# A helical minibinder against a CopG family regulator

The target, a CopG family transcriptional regulator from Actinomycetota or one domain of it: MGSSPMSIRFDEMLLERLRRRASAQETSPSGLAQRLIDEGLRAQEHPGIVFRDGPTGRRAALVGGPDVWEVVAALRLSSARGEAAVAATAEEMSLSVAQVKTALDYYGAYPDEIDAQVAENERAAEDAYAAWQAQRRLLA

The starting design, a 68-residue minibinder: GPLPLSELWKLFQAFIHGDYDTEDEVDRAFDALMAALEEAGTEPQVQQLAAKSAYIRPVHLEAVRRRQ

Modelled complex:
Amino acid sequence: MGSSPMSIRFDEMLLERLRRRASAQETSPSGLAQRLIDEGLRAQEHPGIVFRDGPTGRRAALVGGPDVWEVVAALRLSSARGEAAVAATAEEMSLSVAQVKTALDYYGAYPDEIDAQVAENERAAEDAYAAWQAQRRLLA
Amino acid sequence: GPLPLSELWKLFQAFIHGDYDTEDEVDRAFDALMAALEEAGTEPQVQQLAAKSAYIRPVHLEAVRRRQ
Repeated sequence: MGSSPMSIRFDEMLLERLRRRASAQETSPSGLAQRLIDEGLRAQEHPGIVFRDGPTGRRAALVGGPDVWEVVAALRLSSARGEAAVAATAEEMSLSVAQVKTALDYYGAYPDEIDAQVAENERAAEDAYAAWQAQRRLLA
Repeated sequence: GPLPLSELWKLFQAFIHGDYDTEDEVDRAFDALMAALEEAGTEPQVQQLAAKSAYIRPVHLEAVRRRQ
């Protein structure tokens, strides 16, 4: 996708805050601005979604709840289907049905993003578990 | 008896959001969680929580070590 230039005149105090935060995150001010605008627009389109940092990177999450990728992974493991899977997952994760549906709506809009997060986190978890089990067997 | 999945999820959430002062605190919390997960059995959802907990343990240990 190509980019189109756009000029934005920042208030000086806001620009200073942006530069300070970008420096603290070891990223460029323009890169951080683009990310913050994108996240802001997505949050407006998906009420109940926030963005936060985690061990494998930045990701969408339910306000006061788990990451969206976690809800999607749980839904895939459910033995139930359709609305029954939604209800079962809500019960298992202590979420409302509405919260699970919010995660599903976000997934419908950004499936490649969430699929990649599920895959990366599942691989990392499986590797860590195998390593821990090997250590446990050795020391038993 | 074994805890239902909703309670295991709450224990898991408490572990990943925990703020620990020492490596012993991390390992005591981790060992308690893993014992509860092992008692609950081998269902895929339980195994997933065990794997995620194993992944998070070194993150907590690193955070504690940086403070010491």

The site combined acidic residues, notably target D67, E70 and E92, with loops carrying P55 and P66 and a largely nonpolar helical face formed by A124, A125, A128, Y129 and W132. Binder helix 1 lay against target P66, E92 and M93. Helix 2 placed F30 and M34 against target W132 and paired E38 with target R136. Helix 3 ran from target L77, past E70, to the nonpolar face.

All structures and binding changes described here were predicted by computation rather than observed in experiments. Each mutant carried one replacement and was compared with the reference, the best design up to that point.

## The nonpolar face and the surroundings of target E70

The Y55->D mutant ranked far worse than the starting design. The tyrosine, on binder helix 3, had lain among target P55, T56, A124, A125 and A128. The mutant could not be placed reliably on the target, so its contacts were unknown. Aspartate probably suffered both from losing the ring and from bringing a charge into a mostly nonpolar spot.

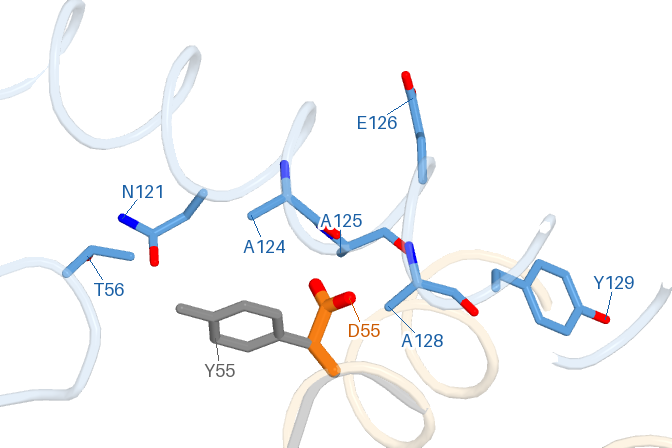
Y55->D laid onto the earlier design's pose near target T56, A124, A125 and A128, with the old side chain in gray, the new one in orange and target residues in blue. These views use one predicted model apiece and draw its polar contacts as dashes; the discussion ignores those that don't recur across predictions.

With F12->Y, the binder was predicted to bind more tightly, and this mutant became the reference. Both rings, projecting from helix 1, only grazed target E70, while binder M34 gained a contact with target Y129. A tyrosine hydroxyl can donate a hydrogen bond to a carboxylate, but none appeared in this model, so the contacts did not clearly explain the gain.

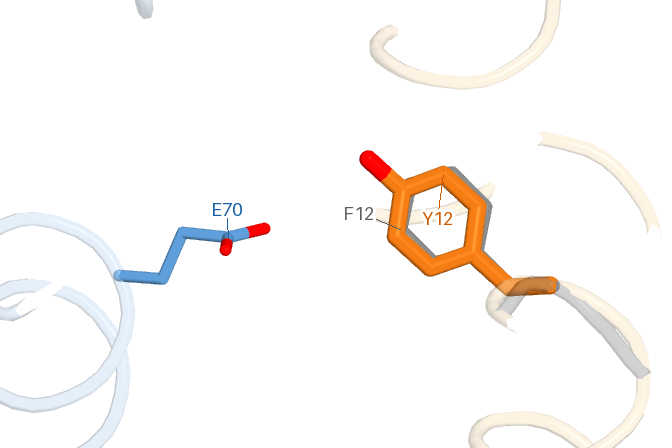
F12->Y beside target E70.

A50->S ranked worse than the new reference. Serine on helix 3 rested against target Y129 as alanine had, perhaps a poorer setting for a polar hydroxyl. Elsewhere, binder M34 left target Y129, and binder W9 lost target P66 and its hydrogen bond to the target M93 backbone. New contacts from binder W9 and Y12 to target E70, and from binder Q13 to target P66, apparently did not compensate.

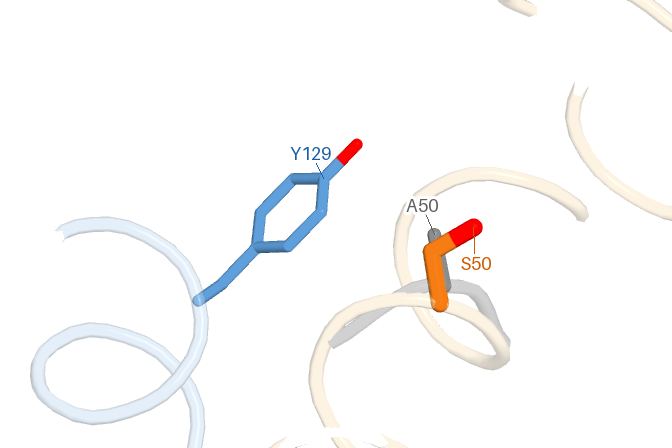
A50->S next to target Y129.

## The acidic region around target E70 and E92

The replacement W9->R gave a mutant predicted to bind far more weakly. On helix 1, tryptophan had spanned target P66, E92 and M93 and hydrogen-bonded to the M93 backbone. Arginine stayed against E92 and M93 and formed a salt bridge with E92, but gave up P66 and the backbone bond. The ion pair seemed a poor return for what the indole had supplied.

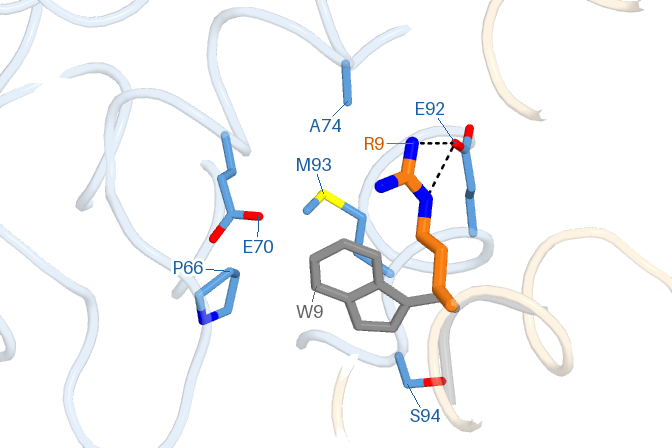
W9->R among target P66, E70, E92 and M93.

W9->E, with the opposite charge, ranked worse than the reference. Of the tryptophan's partners, glutamate kept only target M93, and it sat close to target E70, where repulsion was likely. Binder Y55 also lost target P55 and A128. Neither charged side chain suited position 9 in this background.

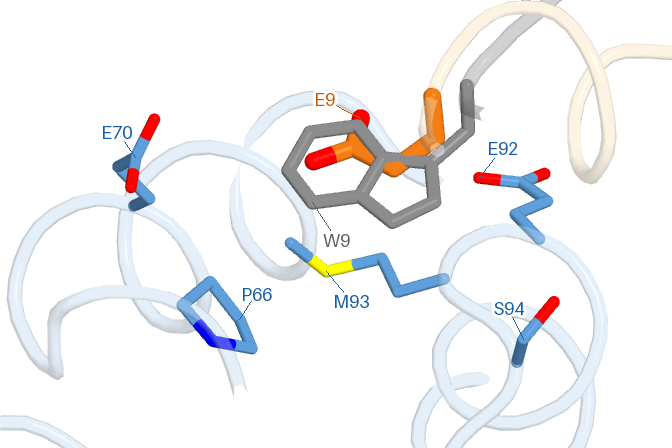
W9->E with target P66, E70, E92 and M93.

K52->R left the ranking essentially unchanged. The helix 3 lysine had touched target W69 and formed a salt bridge with target E70, whereas arginine retained only the W69 contact. That ion pair therefore appeared dispensable here, although a new contact between binder W9 and target E70 may have masked its loss. Lysine stayed in the reference.

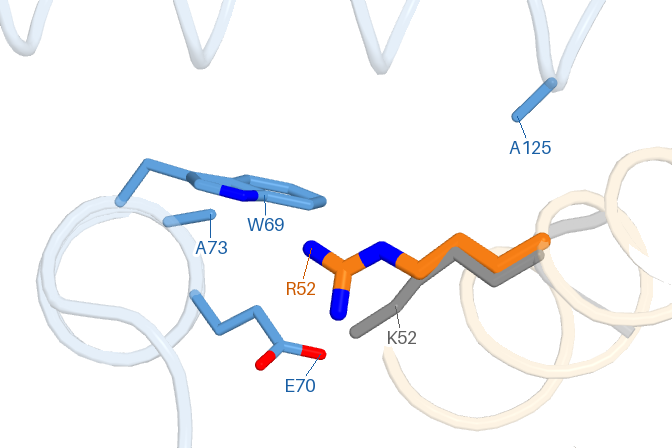
K52->R near target W69 and E70.

## Along binder helix 3

The A54->Y mutant was predicted to bind much more weakly. Alanine had fitted against target A128 and Y129. Tyrosine kept A128, reached target W132 and hydrogen-bonded to target Q135, but binder F30, M34 and Q45 lost their respective contacts with target W132, Y129 and L77. The large ring probably made its own contacts by displacing other parts of the binder.

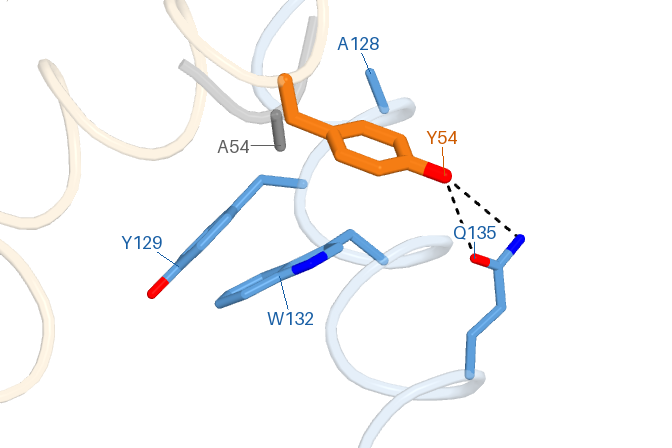
A54->Y facing target A128, Y129, W132 and Q135.

A54->W ranked far worse than the reference. No dependable bound arrangement emerged, so the fate of the alanine's contacts with target A128 and Y129 could not be read. Together with the tyrosine mutant, it suggested that position 54 had no room for an aromatic side chain.

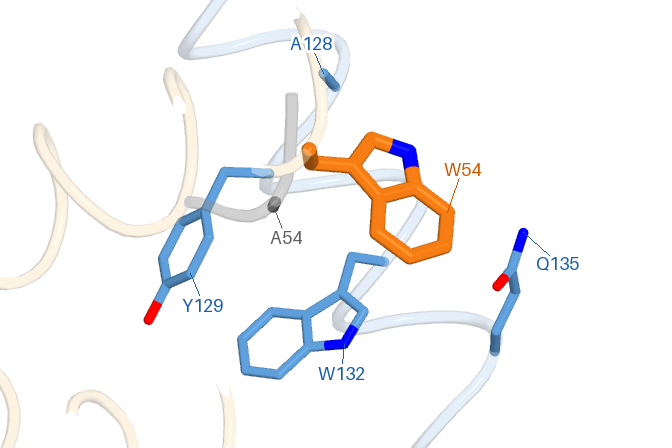
A54->W with target A128, Y129, W132 and Q135.

For Q45->Y, the prediction was weaker binding. Glutamine had leaned on target L77, while tyrosine met target A74 instead, and further along the helix binder Y55 lost target A125. The rigid ring may have altered how helix 3 was seated.

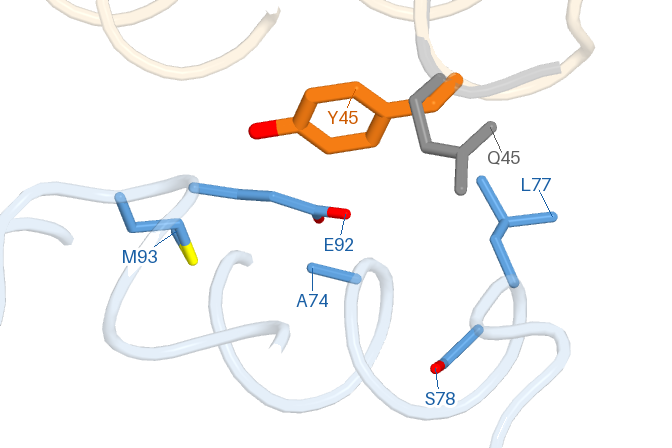
Q45->Y near target A74 and L77.

The A51->R mutant ranked level with the reference and was not adopted. Arginine preserved the alanine's contacts with target A125 and Y129 and extended to target E126, while binder M34 and A50 both came away from target Y129. A long, flexible side chain could apparently be accommodated, with gains and losses roughly cancelling.

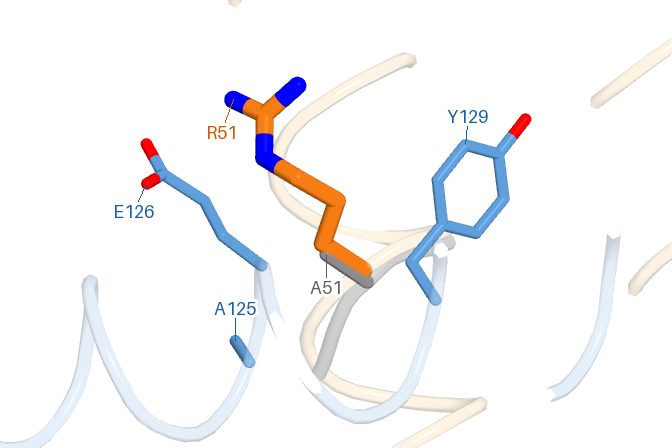
A51->R beside target A125, E126 and Y129.

I56->V made no appreciable difference to predicted binding, and isoleucine was retained. It had only brushed target P55, and the shorter valine had no consistent partner. Elsewhere, binder W9 exchanged its bond to the target M93 backbone for a contact with target E70, to which binder Y12 now hydrogen-bonded. The missing methylene seemed to matter little.

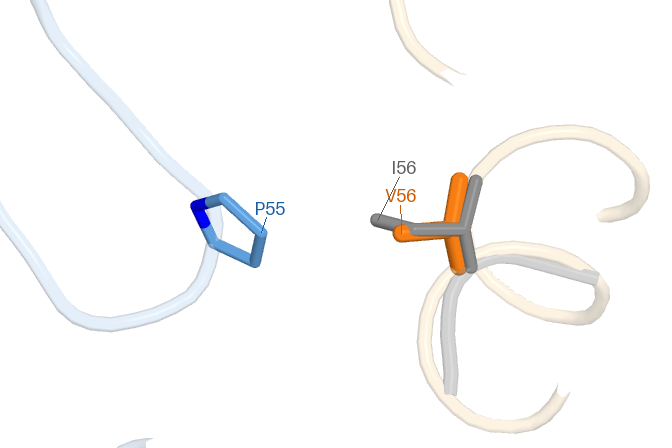
I56->V near target P55.

Q47->L ranked about the same as the reference and was set aside. Glutamine and leucine alike lay at the very edge of target Y129, presumably too far out for a more hydrophobic side chain to bury useful surface.

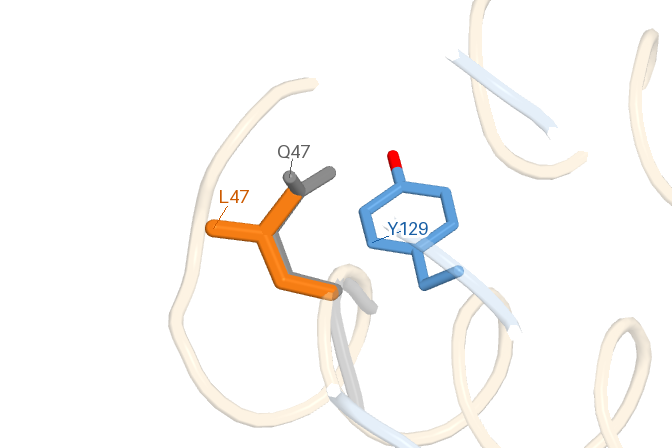
Q47->L with target Y129.

The A51->V mutant was predicted to bind more weakly. Like arginine, valine kept target A125 and Y129 and added E126, so neither its partners nor size alone explained the result. Branching next to the backbone may have crowded this spot or strained the helix. Helix 1 contacts changed too: binder S6 and K10 engaged target S94, while binder W9 lost target P66 and its bond to the M93 backbone.

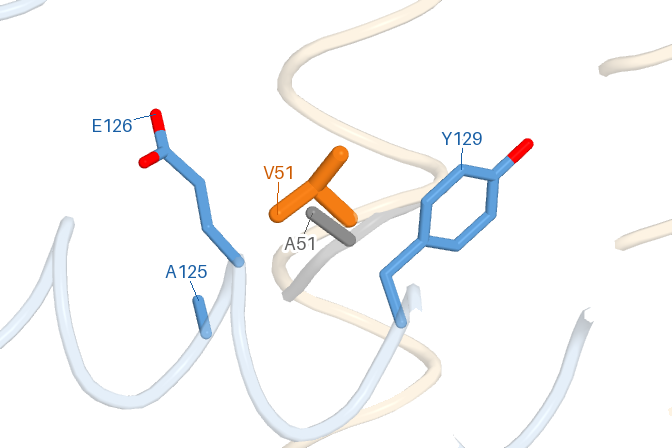
A51->V facing target A125, E126 and Y129.

## Binder helix 1 and the target loops

S6->T had little effect on the ranking and was not carried forward. Serine had rested on target E92. Threonine did so too, and added hydrogen bonds to target S94 and to the backbone of target E91 and E92. Such bonds replace others made with water, which may be why they brought no net benefit.

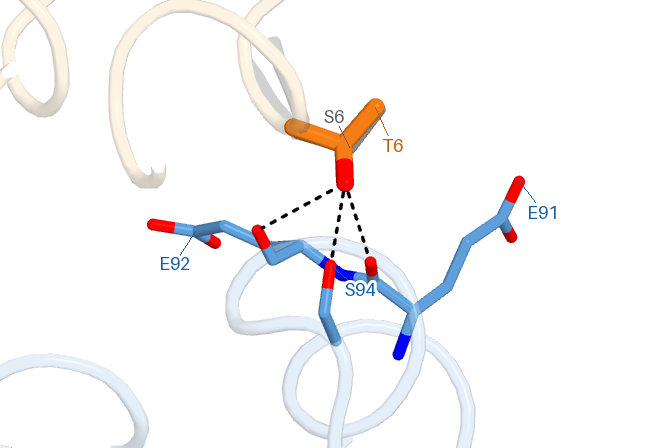
S6->T alongside target E91, E92 and S94.

The I16->K mutant ranked better and became the reference, now carrying both Y12 and K16. Isoleucine had made no lasting contact, whereas lysine lay against target P55 and formed salt bridges with target D67 and E70. Its long chain and positive tip suited a proline flanked by carboxylates, the likeliest source of the gain.

The rest of helix 1 adjusted as well. Binder Y12 hydrogen-bonded to target E70, binder Q13 met target P66, and the backbones of binder S6 and target E92 formed a hydrogen bond. Binder W9 lost target P66, E92 and its bond to the M93 backbone.

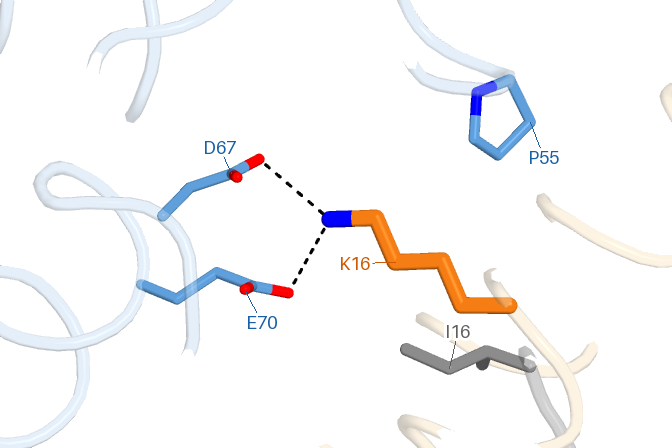
I16->K with target P55, D67 and E70.

## The flanks near target Y129, E92 and P66

With A51->K, predicted binding was comparable to that of the new reference, which kept its alanine. Lysine held the contacts with target A125 and Y129 and added a salt bridge to target E126, while binder Q47 hydrogen-bonded to target Y129. As with arginine, a chain unbranched near the backbone was tolerated. The cost of ordering and desolvating it may have offset the ion pair.

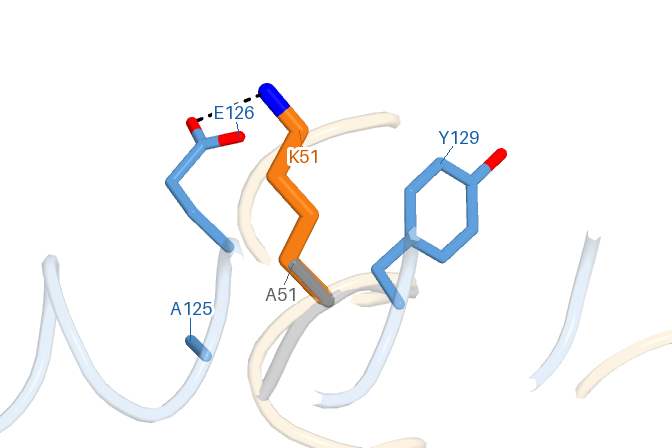
A51->K next to target A125, E126 and Y129.

W9->N ranked on a par with the reference, and tryptophan remained. By now the indole touched target E70 and M93 without its earlier backbone hydrogen bond. Asparagine contacted target E92 and M93 and bonded to the E92 backbone, as binder S6 ceased to do so. The contrast with arginine and glutamate could have reflected asparagine's neutrality, a smaller role for W9 once K16 was present, or both.

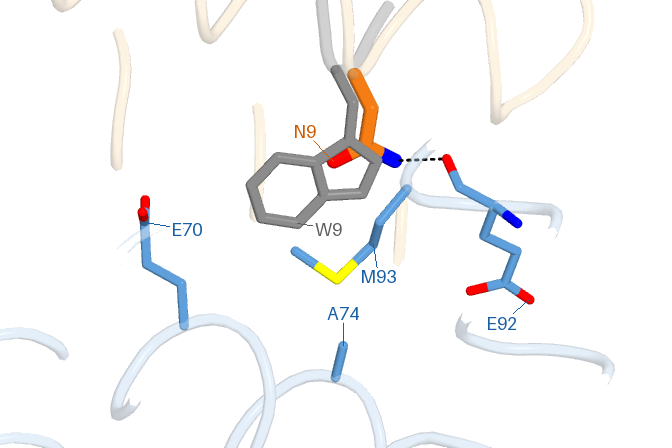
W9->N among target E70, E92 and M93.

Q47->L, repeated in the K16 background, again left the ranking where it was and was not kept. Both side chains made only glancing contact with target Y129, supporting a peripheral role for this helix 3 position.

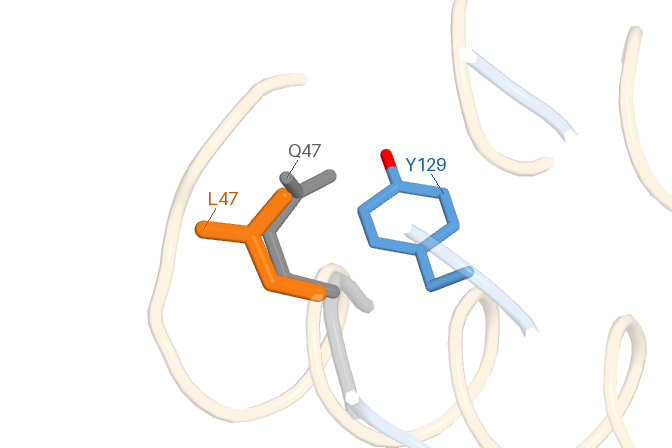
Q47->L beside target Y129.

The Q13->H mutant was predicted to bind about as tightly as the reference and did not replace it. On helix 1, glutamine had lain against target P66 and hydrogen-bonded to target E70, while histidine merely skirted target R52, G65 and P66. The lost bond may have mattered little because binder Y12, K16 and K52 already engaged the same carboxylate.

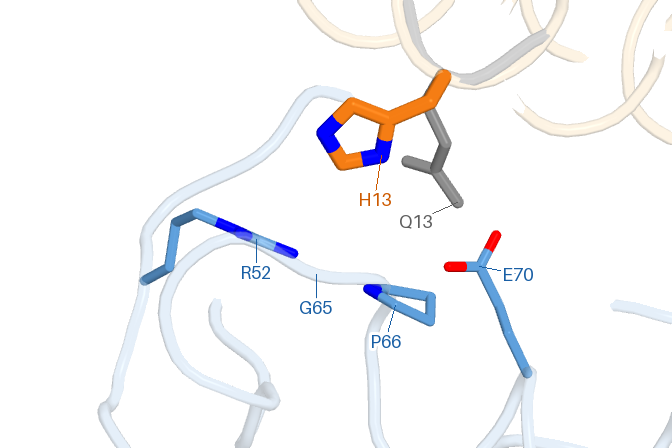
Q13->H near target R52, G65, P66 and E70.

## The interface as a whole

The best design of the series: GPLPLSELWKLYQAFKHGDYDTEDEVDRAFDALMAALEEAGTEPQVQQLAAKSAYIRPVHLEAVRRRQ

It carried F12->Y/I16->K, ranked far better than the starting design, and had a confidently modelled interface.

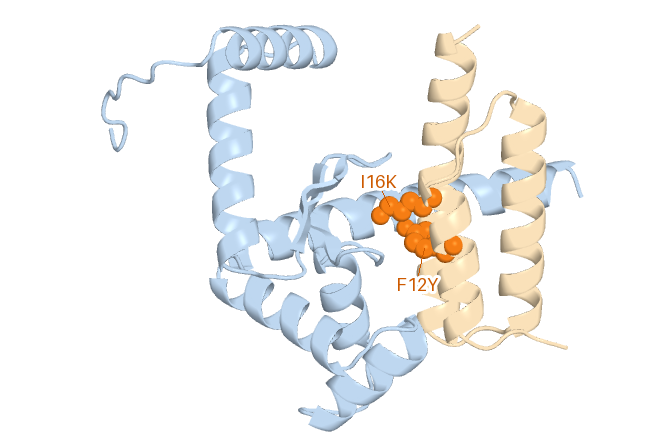
The whole final complex, with the target in pale blue, the binder in pale orange and the side chains from F12->Y/I16->K as orange spheres.

At the acidic patch, the predictions favored a lysine at binder position 16, reaching target D67 and E70, and a tyrosine at 12, able to hydrogen-bond to E70. Against the nonpolar face they favored keeping alanine at binder positions 50 and 54 and the aromatic Y55, with glutamine preferred to tyrosine at 45. Position 51 accepted alanine or a long, flexible basic residue, and position 9 accepted tryptophan or, with K16 present, asparagine. Binder F30, M34 and E38 continued to cover target W132 and R136 but were never varied, and the replacements tried at binder positions 6, 13, 47, 52 and 56 were neutral.

The predictions disfavored aromatic bulk at binder position 54, aspartate at 55, either charge at 9, serine at 50 and valine at 51. An added hydrogen bond or salt bridge was not sufficient by itself, and mutants that displaced the existing nonpolar contacts to make one could rank far worse.